# Side-chain substitutions in a minibinder against a peptidase C39 domain-containing protein

The target was this sequence from a Flavobacteriales peptidase C39 domain-containing protein: MKIAVLEGDIKLIDKIKKDFENYEIKTDDADIGNGADLWITIIGIVSFVFLQGKKINENLDAWLEIGKKVNKLFKNKNKPMFIDKEAAISLAVNKISKKTKISNIDLIQESELIDKTMITKDFNINFNPYNYYILVFKVNHDEHFIFCIKSNGQIRLVDYFEGTEWNFNLDWENHNKRNDYYN

The starting design was a 69-residue minibinder: RINMKKETLYELYSYILSDFKKSGPSANLTREESLDYVRQIEADFGLSEENKKAMEDLWLEVYDEIYLS

Folding the sequences together gives this model.
Amino acid sequence: MKIAVLEGDIKLIDKIKKDFENYEIKTDDADIGNGADLWITIIGIVSFVFLQGKKINENLDAWLEIGKKVNKLFKNKNKPMFIDKEAAISLAVNKISKKTKISNIDLIQESELIDKTMITKDFNINFNPYNYYILVFKVNHDEHFIFCIKSNGQIRLVDYFEGTEWNFNLDWENHNKRNDYYN
Amino acid sequence: RINMKKETLYELYSYILSDFKKSGPSANLTREESLDYVRQIEADFGLSEENKKAMEDLWLEVYDEIYLS
Repeated sequence: MKIAVLEGDIKLIDKIKKDFENYEIKTDDADIGNGADLWITIIGIVSFVFLQGKKINENLDAWLEIGKKVNKLFKNKNKPMFIDKEAAISLAVNKISKKTKISNIDLIQESELIDKTMITKDFNINFNPYNYYILVFKVNHDEHFIFCIKSNGQIRLVDYFEGTEWNFNLDWENHNKRNDYYN
Repeated sequence: RINMKKETLYELYSYILSDFKKSGPSANLTREESLDYVRQIEADFGLSEENKKAMEDLWLEVYDEIYLS
């Protein structure tokens, strides 16, 4: 997972490195200023859980630990900090754990809105302050959580509902059939 | 069987497009330029062409409410 901070924010960089000292850390720099020199430091945190894809359930304790650390960083930061999708997933898992006891969790749908105007020629950065991560979780086989998470750490639970099945794309072609639901 | 509600998508789109309107780079998005963002969602979810059109129609309704009001 990747966390981007302003270049020269040494206190925040050092705090991230300390909070994740038990992980392999890689650092790099990028220009995201779109014709003005705005440099960021990209802190890459390496973990095998990010290679497992949607298998959050098999590594739940690690995702919860990561989510707590990422959440704490956003609560205690004084300057801009931006995250990728894996960090956003960890925030969502942390948020879910505060609402229900997780016995099973599946990330069943994911999407991201990437502002391509922020991609620099020096780095192909897939995240910036204006990225949004749309995440749909099925929890304990019967709860659904839909999040929209901005790359700056703003998190919104868009919807929550109970049920054993969900399909993102089927019902709104049948919008008029909801009248049968009330009859 | 529970499916994505139009109201859930409306809330999602209202959240995103309201924030875009307040944001510097995205505050001046045209109606046509805004479609590139909803098309990213469509591609990631593997939607049918009919569902893609329905999502784009709803996105543009919300765009008009926020950008043209």

Let's begin with the site. Binder helices 1 and 2 lay across target strands bearing the nonpolar L113, I134 and C148, with S111, Y132, K150 and R156 offering polar partners. The binder's N-terminal loop and helix 3 met the target around F168 and W172. Throughout, residues numbered above 100 are the target's, and the rest are the binder's.

All structures and binding outcomes here were computed rather than measured. Each mutant was compared with its parent, the best design up to that point.

## 1. I2V/I41V/F45R

For I2V/I41V/F45R, the predicted verdict was a roughly equivalent binder, so the parent stayed. The shorter V2 lost G163, and V41 lost L113. R45 still lay against Q109 and F168 and hydrogen-bonded to S111, perhaps offsetting D44's loss of that serine.

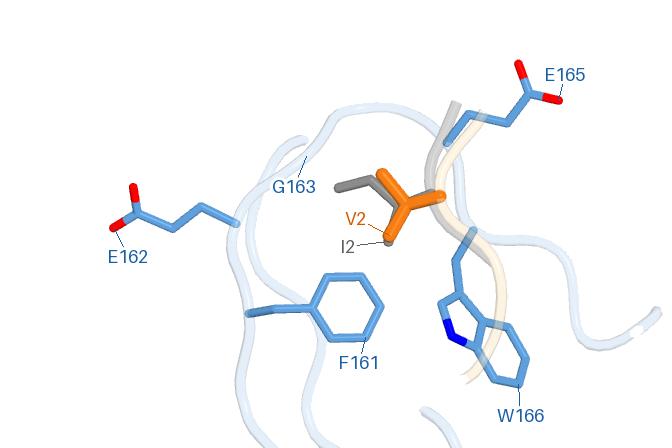
I2V near target F161 and G163, with the old side chain gray, the new one orange and target residues blue. In every panel, a dashed line is a polar contact in that particular model; a bond that most other predictions lack is treated as absent in the text.

## 2. I2Y/L9D/D44F

I2Y/L9D/D44F sent predicted binding sharply downward. The mutant could not be placed reliably, leaving only the parent's contacts as a guide. L9 had rested on F168 and W172, an unlikely home for a carboxylate, and phenylalanine could not reproduce D44's hydrogen bonds to S111 and the E112 backbone.

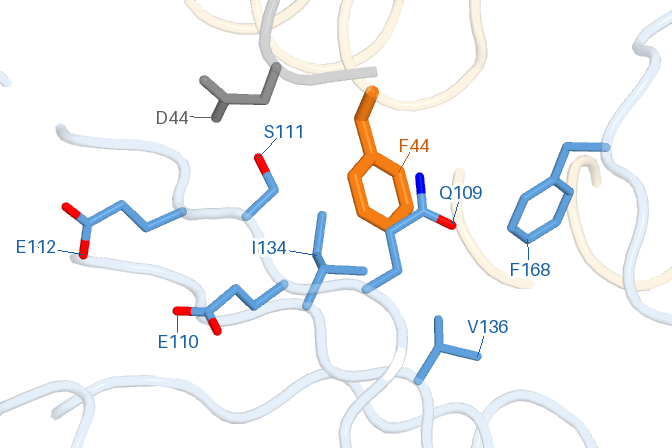
D44F beside target S111 and E112.

## 3. D19K/N51A/M55W

D19K/N51A/M55W was predicted to bind far less strongly than the parent. No dependable pose emerged. D19 had formed a salt bridge with K150, which a lysine would probably repel. Tryptophan may also have crowded F168, where M55 had sat, while N51 had made only glancing contacts.

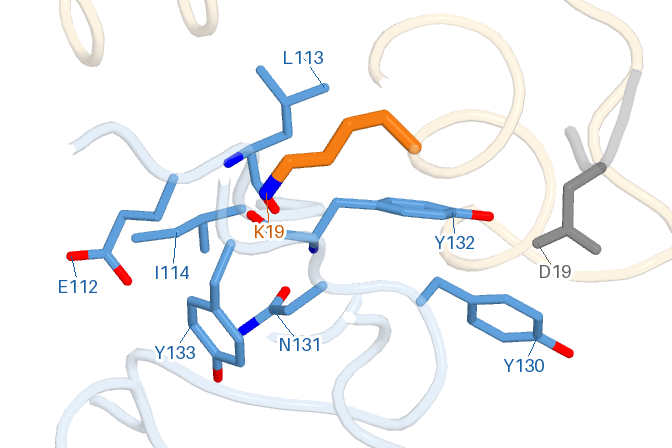
D19K near target Y130 and Y132, with the mutant laid onto the parent's pose.

## 4. I2T/E11D/A54L

With I2T/E11D/A54L, computed binding came out stronger, and this became the parent. L54 in helix 3 kept alanine's contact with W172 and also reached L170. That added nonpolar surface may have outweighed the losses: T2 gave up F161, G163 and the backbone bond to N167, and the shorter D11 lost the R156 salt bridge.

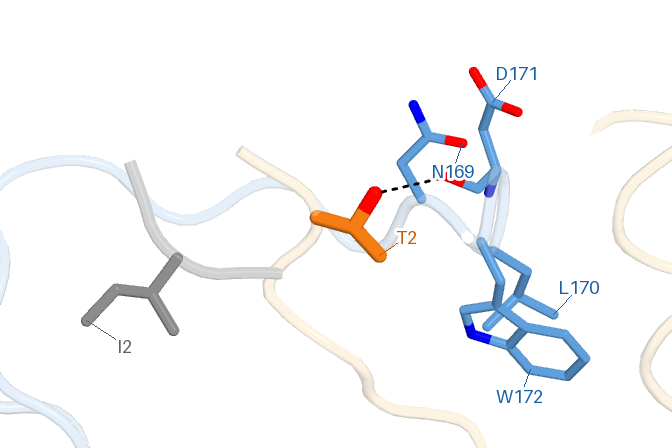
I2T near target N169, L170 and D171, with the old binder laid onto the new pose.

## 5. D11Y/I16E/Q40I

D11Y/I16E/Q40I greatly weakened predicted affinity, and the binder's position became uncertain. I16 had nestled against L113 and Y132, where burying a charge would likely be costly. Isoleucine at 40 also lacked the amide with which Q40 had bonded to the I114 backbone.

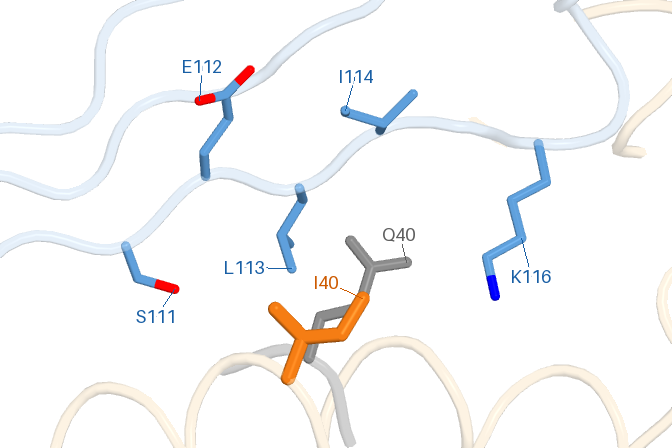
Q40I beside target L113 and I114.

## 6. D36H/D44Y/L47W

The modelled verdict on D36H/D44Y/L47W was an impaired binder. Y44 stayed against S111 and made a backbone bond to Q109, but aspartate's hydrogen bonds to S111 and E112 were gone. W47, despite its size, lost leucine's contact with F168, and H36 found no stable partner.

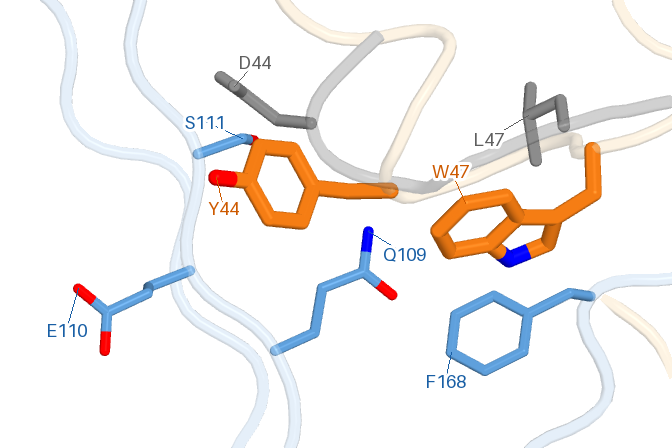
D44Y and L47W near target S111 and F168, with the old binder laid onto the new pose.

## 7. T2F/M4F/N51Q

T2F/M4F/N51Q moved predicted binding in no clear direction, and the parent was kept. F4 traded methionine's contacts with F168 and L170 for I146, Q51 lost the bond to the L170 backbone, and F2 settled nowhere on the target. New hydrogen bonds, including S26 to D115, may have compensated.

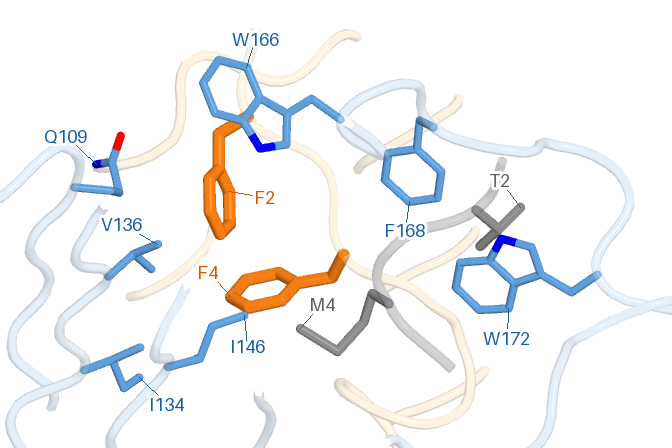
M4F and T2F with target I146, W166 and F168.

## 8. L9D/I16L/D19E

L9D/I16L/D19E was expected to bind much less strongly than the parent, and it gave no trustworthy pose. I16L and D19E were chemically conservative, whereas L9D put a charge where leucine had touched L170 and W172. That made L9D, shared with mutant 2, the likeliest cause, though it was never tested alone.

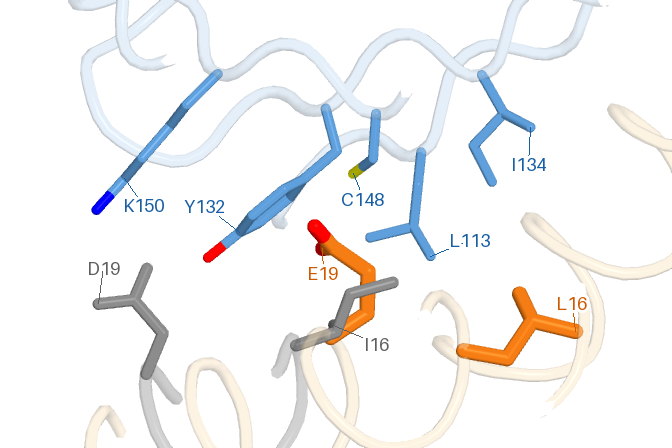
D19E and I16L near target Y132 and K150, with the mutant laid onto the parent's pose.

## 9. R1M/T2I/D11E/F20I

With R1M/T2I/D11E/F20I, modelled binding came out stronger, and all four were carried forward. I2 recovered F161 and the backbone bond to N167, while the longer E11 bridged to R156 again. M1 settled against N167, and I20 kept Y132 but not L113. The restored contacts plausibly helped, although no substitution was isolated.

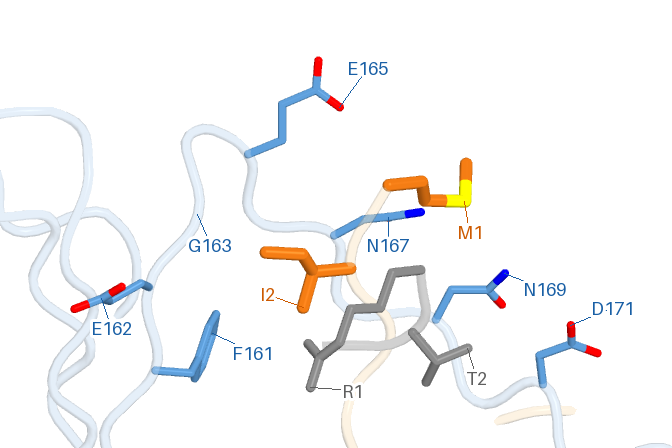
T2I and R1M near target F161 and N167.

## 10. K6V/Y15H/I20E

K6V/Y15H/I20E severely weakened computed affinity. E20 exchanged packing on Y132 for a place near D115, suggesting repulsion between the acids. V6 left W172 for N174 and H175, while H15 retained tyrosine's partners, C148 and R156.

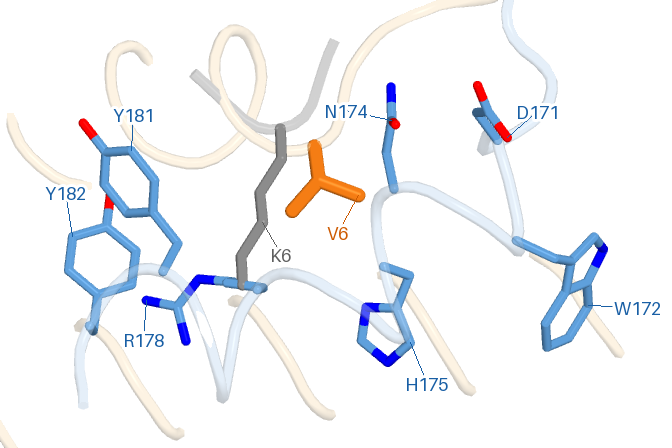
K6V among target W172, N174 and H175.

## 11. L12R

For L12R, the predicted verdict was a greatly impaired binder. Here we have a single substitution to blame. L12 in helix 1 had fitted against I134, C148 and V158, and the mutant had no reliable pose. Presumably this nonpolar patch could not accommodate a long, charged side chain.

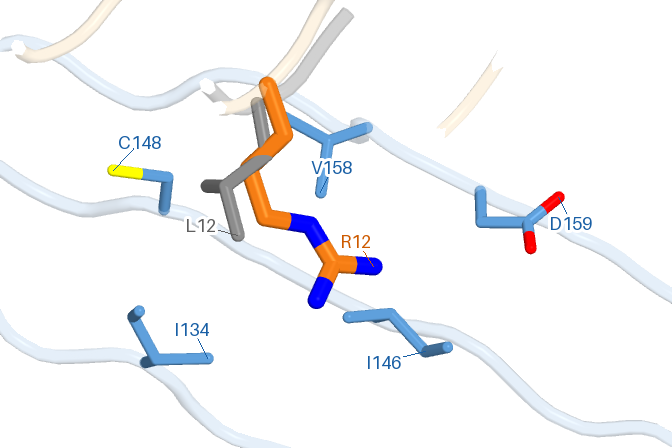
L12R with target I134, C148 and V158.

## 12. M4W/Y15Q/I20M

For M4W/Y15Q/I20M, the direction of predicted binding was steeply downward. Q15 lost the C148 contact that tyrosine had made, and M20 only grazed Y132. The bulky W4 swapped W166 and L170 for V136 and I146, possibly displacing the loop, since I2's backbone bond to N167 disappeared. So did E11's salt bridge.

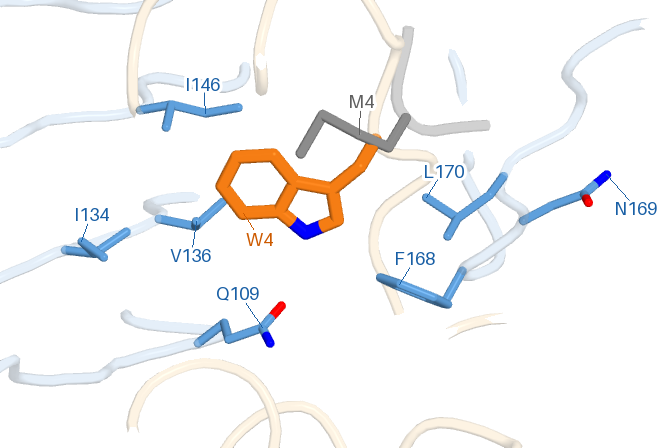
M4W beside target V136, I146 and F168.

## 13. L9F/I20D/Y37M

L9F/I20D/Y37M was computed to bind far less strongly than the parent. The local contacts did not explain it: F9 added F168, D20 hydrogen-bonded to Y132, and M37 kept L113. Losses elsewhere, including M4 on L170 and M55 on F168, may have mattered, as may another acid at 20.

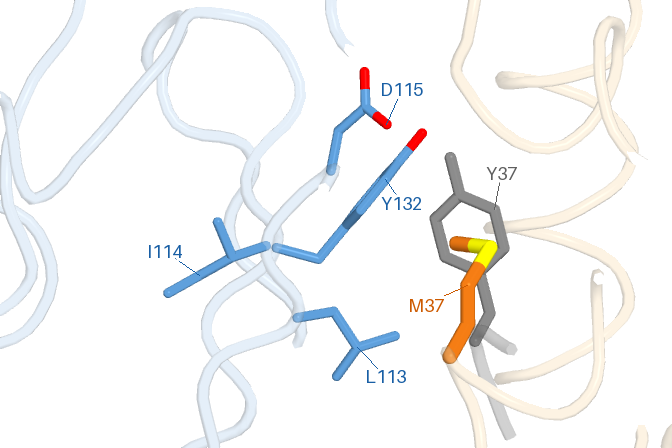
Y37M near target L113 and D115.

## 14. T8R/I41V/L58W

With T8R/I41V/L58W, predicted binding came out much weaker. R8 replaced a hydrogen bond to D159 with a salt bridge, and W58 added L170. However, V41 lost I134, K6 lost W172, and E11 no longer paired with R156. Since I41V had appeared in the neutral mutant 1, the larger newcomers seemed likelier culprits.

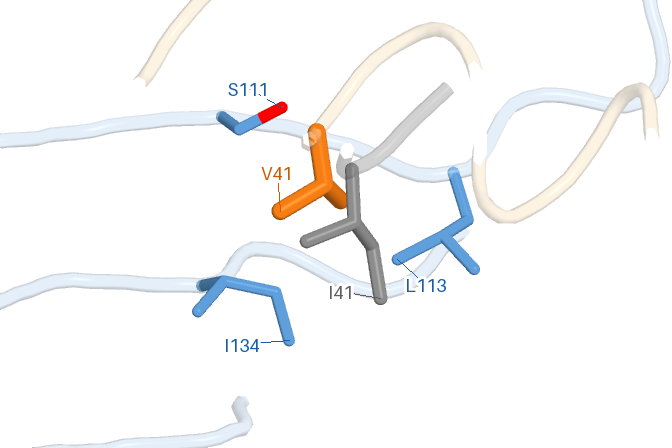
I41V with target S111, L113 and I134.

## 15. F45L

F45L weakened modelled affinity. Leucine in helix 2 still touched Q109 and F168 but lost E110, and the neighbouring D44 lost its hydrogen bond to S111. Arginine had been tolerated here in mutant 1, so reach may have mattered more than aromaticity.

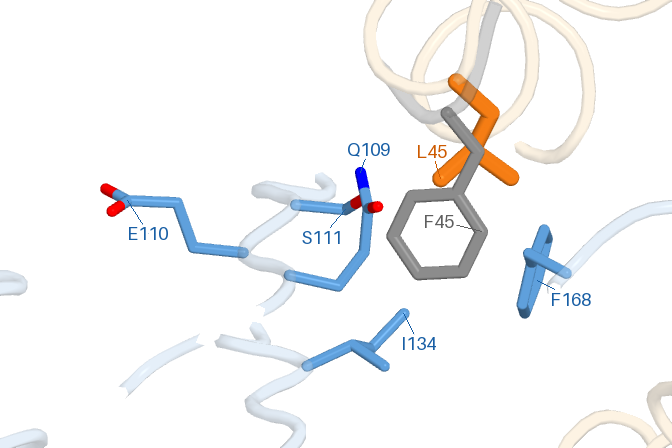
F45L beside target Q109, E110 and F168.

## 16. I16V/D19A/D57E/L58F

The computed verdict on I16V/D19A/D57E/L58F was a poorer binder. A19 could neither bridge to K150 nor hydrogen-bond to Y132. V16 traded Y132 and C148 for L113, and F58 merely brushed W172. Any of these could have contributed, whereas position 57 made no lasting contact either way.

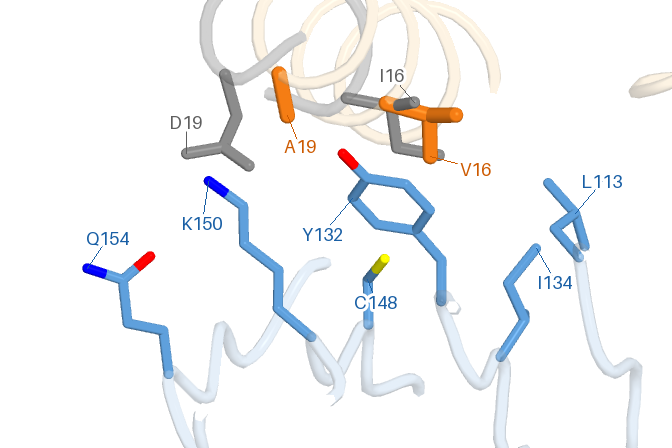
I16V and D19A with target Y132, C148 and K150.

## 17. L47A

L47A moved predicted binding upward and was kept. The contacts did not explain the gain, because leucine had leaned on F168 and alanine scarcely reached it. Perhaps a small side chain let this binder loop settle more easily, which would fit the weaker prediction for the mutant carrying L47W.

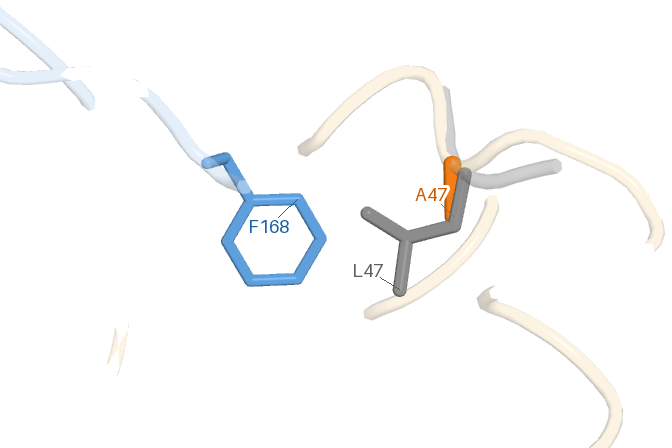
L47A beside target F168.

## 18. L9A/Y37H/D44S

L9A/Y37H/D44S was predicted to bind less strongly than the parent. Each smaller side chain did only part of its predecessor's job. A9 kept W172 but lost L170, H37 kept L113 but lost D115, and S44 bonded to S111 but not the E112 backbone. These losses may have added up.

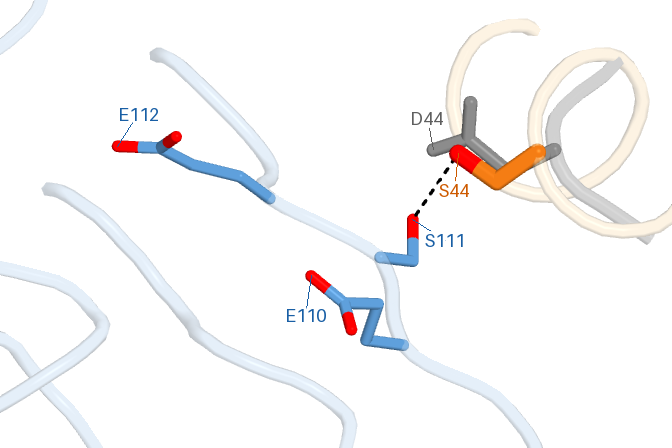
D44S near target S111 and E112.

## What this target wants from a binder

The best design was mutant 17, which differed from the start by R1M/F20I/L47A/A54L. It was predicted to bind far better, through a confidently modelled interface.

Its sequence was: MINMKKETLYELYSYILSDIKKSGPSANLTREESLDYVRQIEADFGASEENKKLMEDLWLEVYDEIYLS

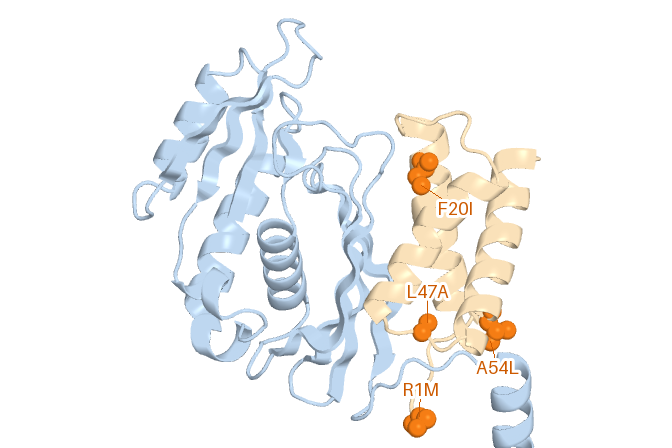
The final complex, with the target pale blue, the binder pale orange and side chains that differ from the start as orange spheres.

So what should we take away? The predictions favored a nonpolar face on helix 1, most clearly L12 against I134, C148 and V158. They also preferred phenylalanine to leucine at 45, and alanine to leucine at 47.

The other lessons were inferred from combined substitutions. The favored designs placed L9 and L54 by L170 and W172, I16 and I20 on Y132, Y15 on C148, and Y37 and I41 on L113, with I2 and M4 holding down the N-terminal loop. Around that packing they kept matched polar groups: E11 for R156, D19 for K150 and Y132, Q40 for the I114 backbone, and D44 for S111 and E112.

The predictions argued against arginine at 12, acids at 9, 16 or 20, removing or reversing the charge at 19, and aromatic rings at 44. Added bulk that made a new contact while disturbing established ones was generally a poor trade.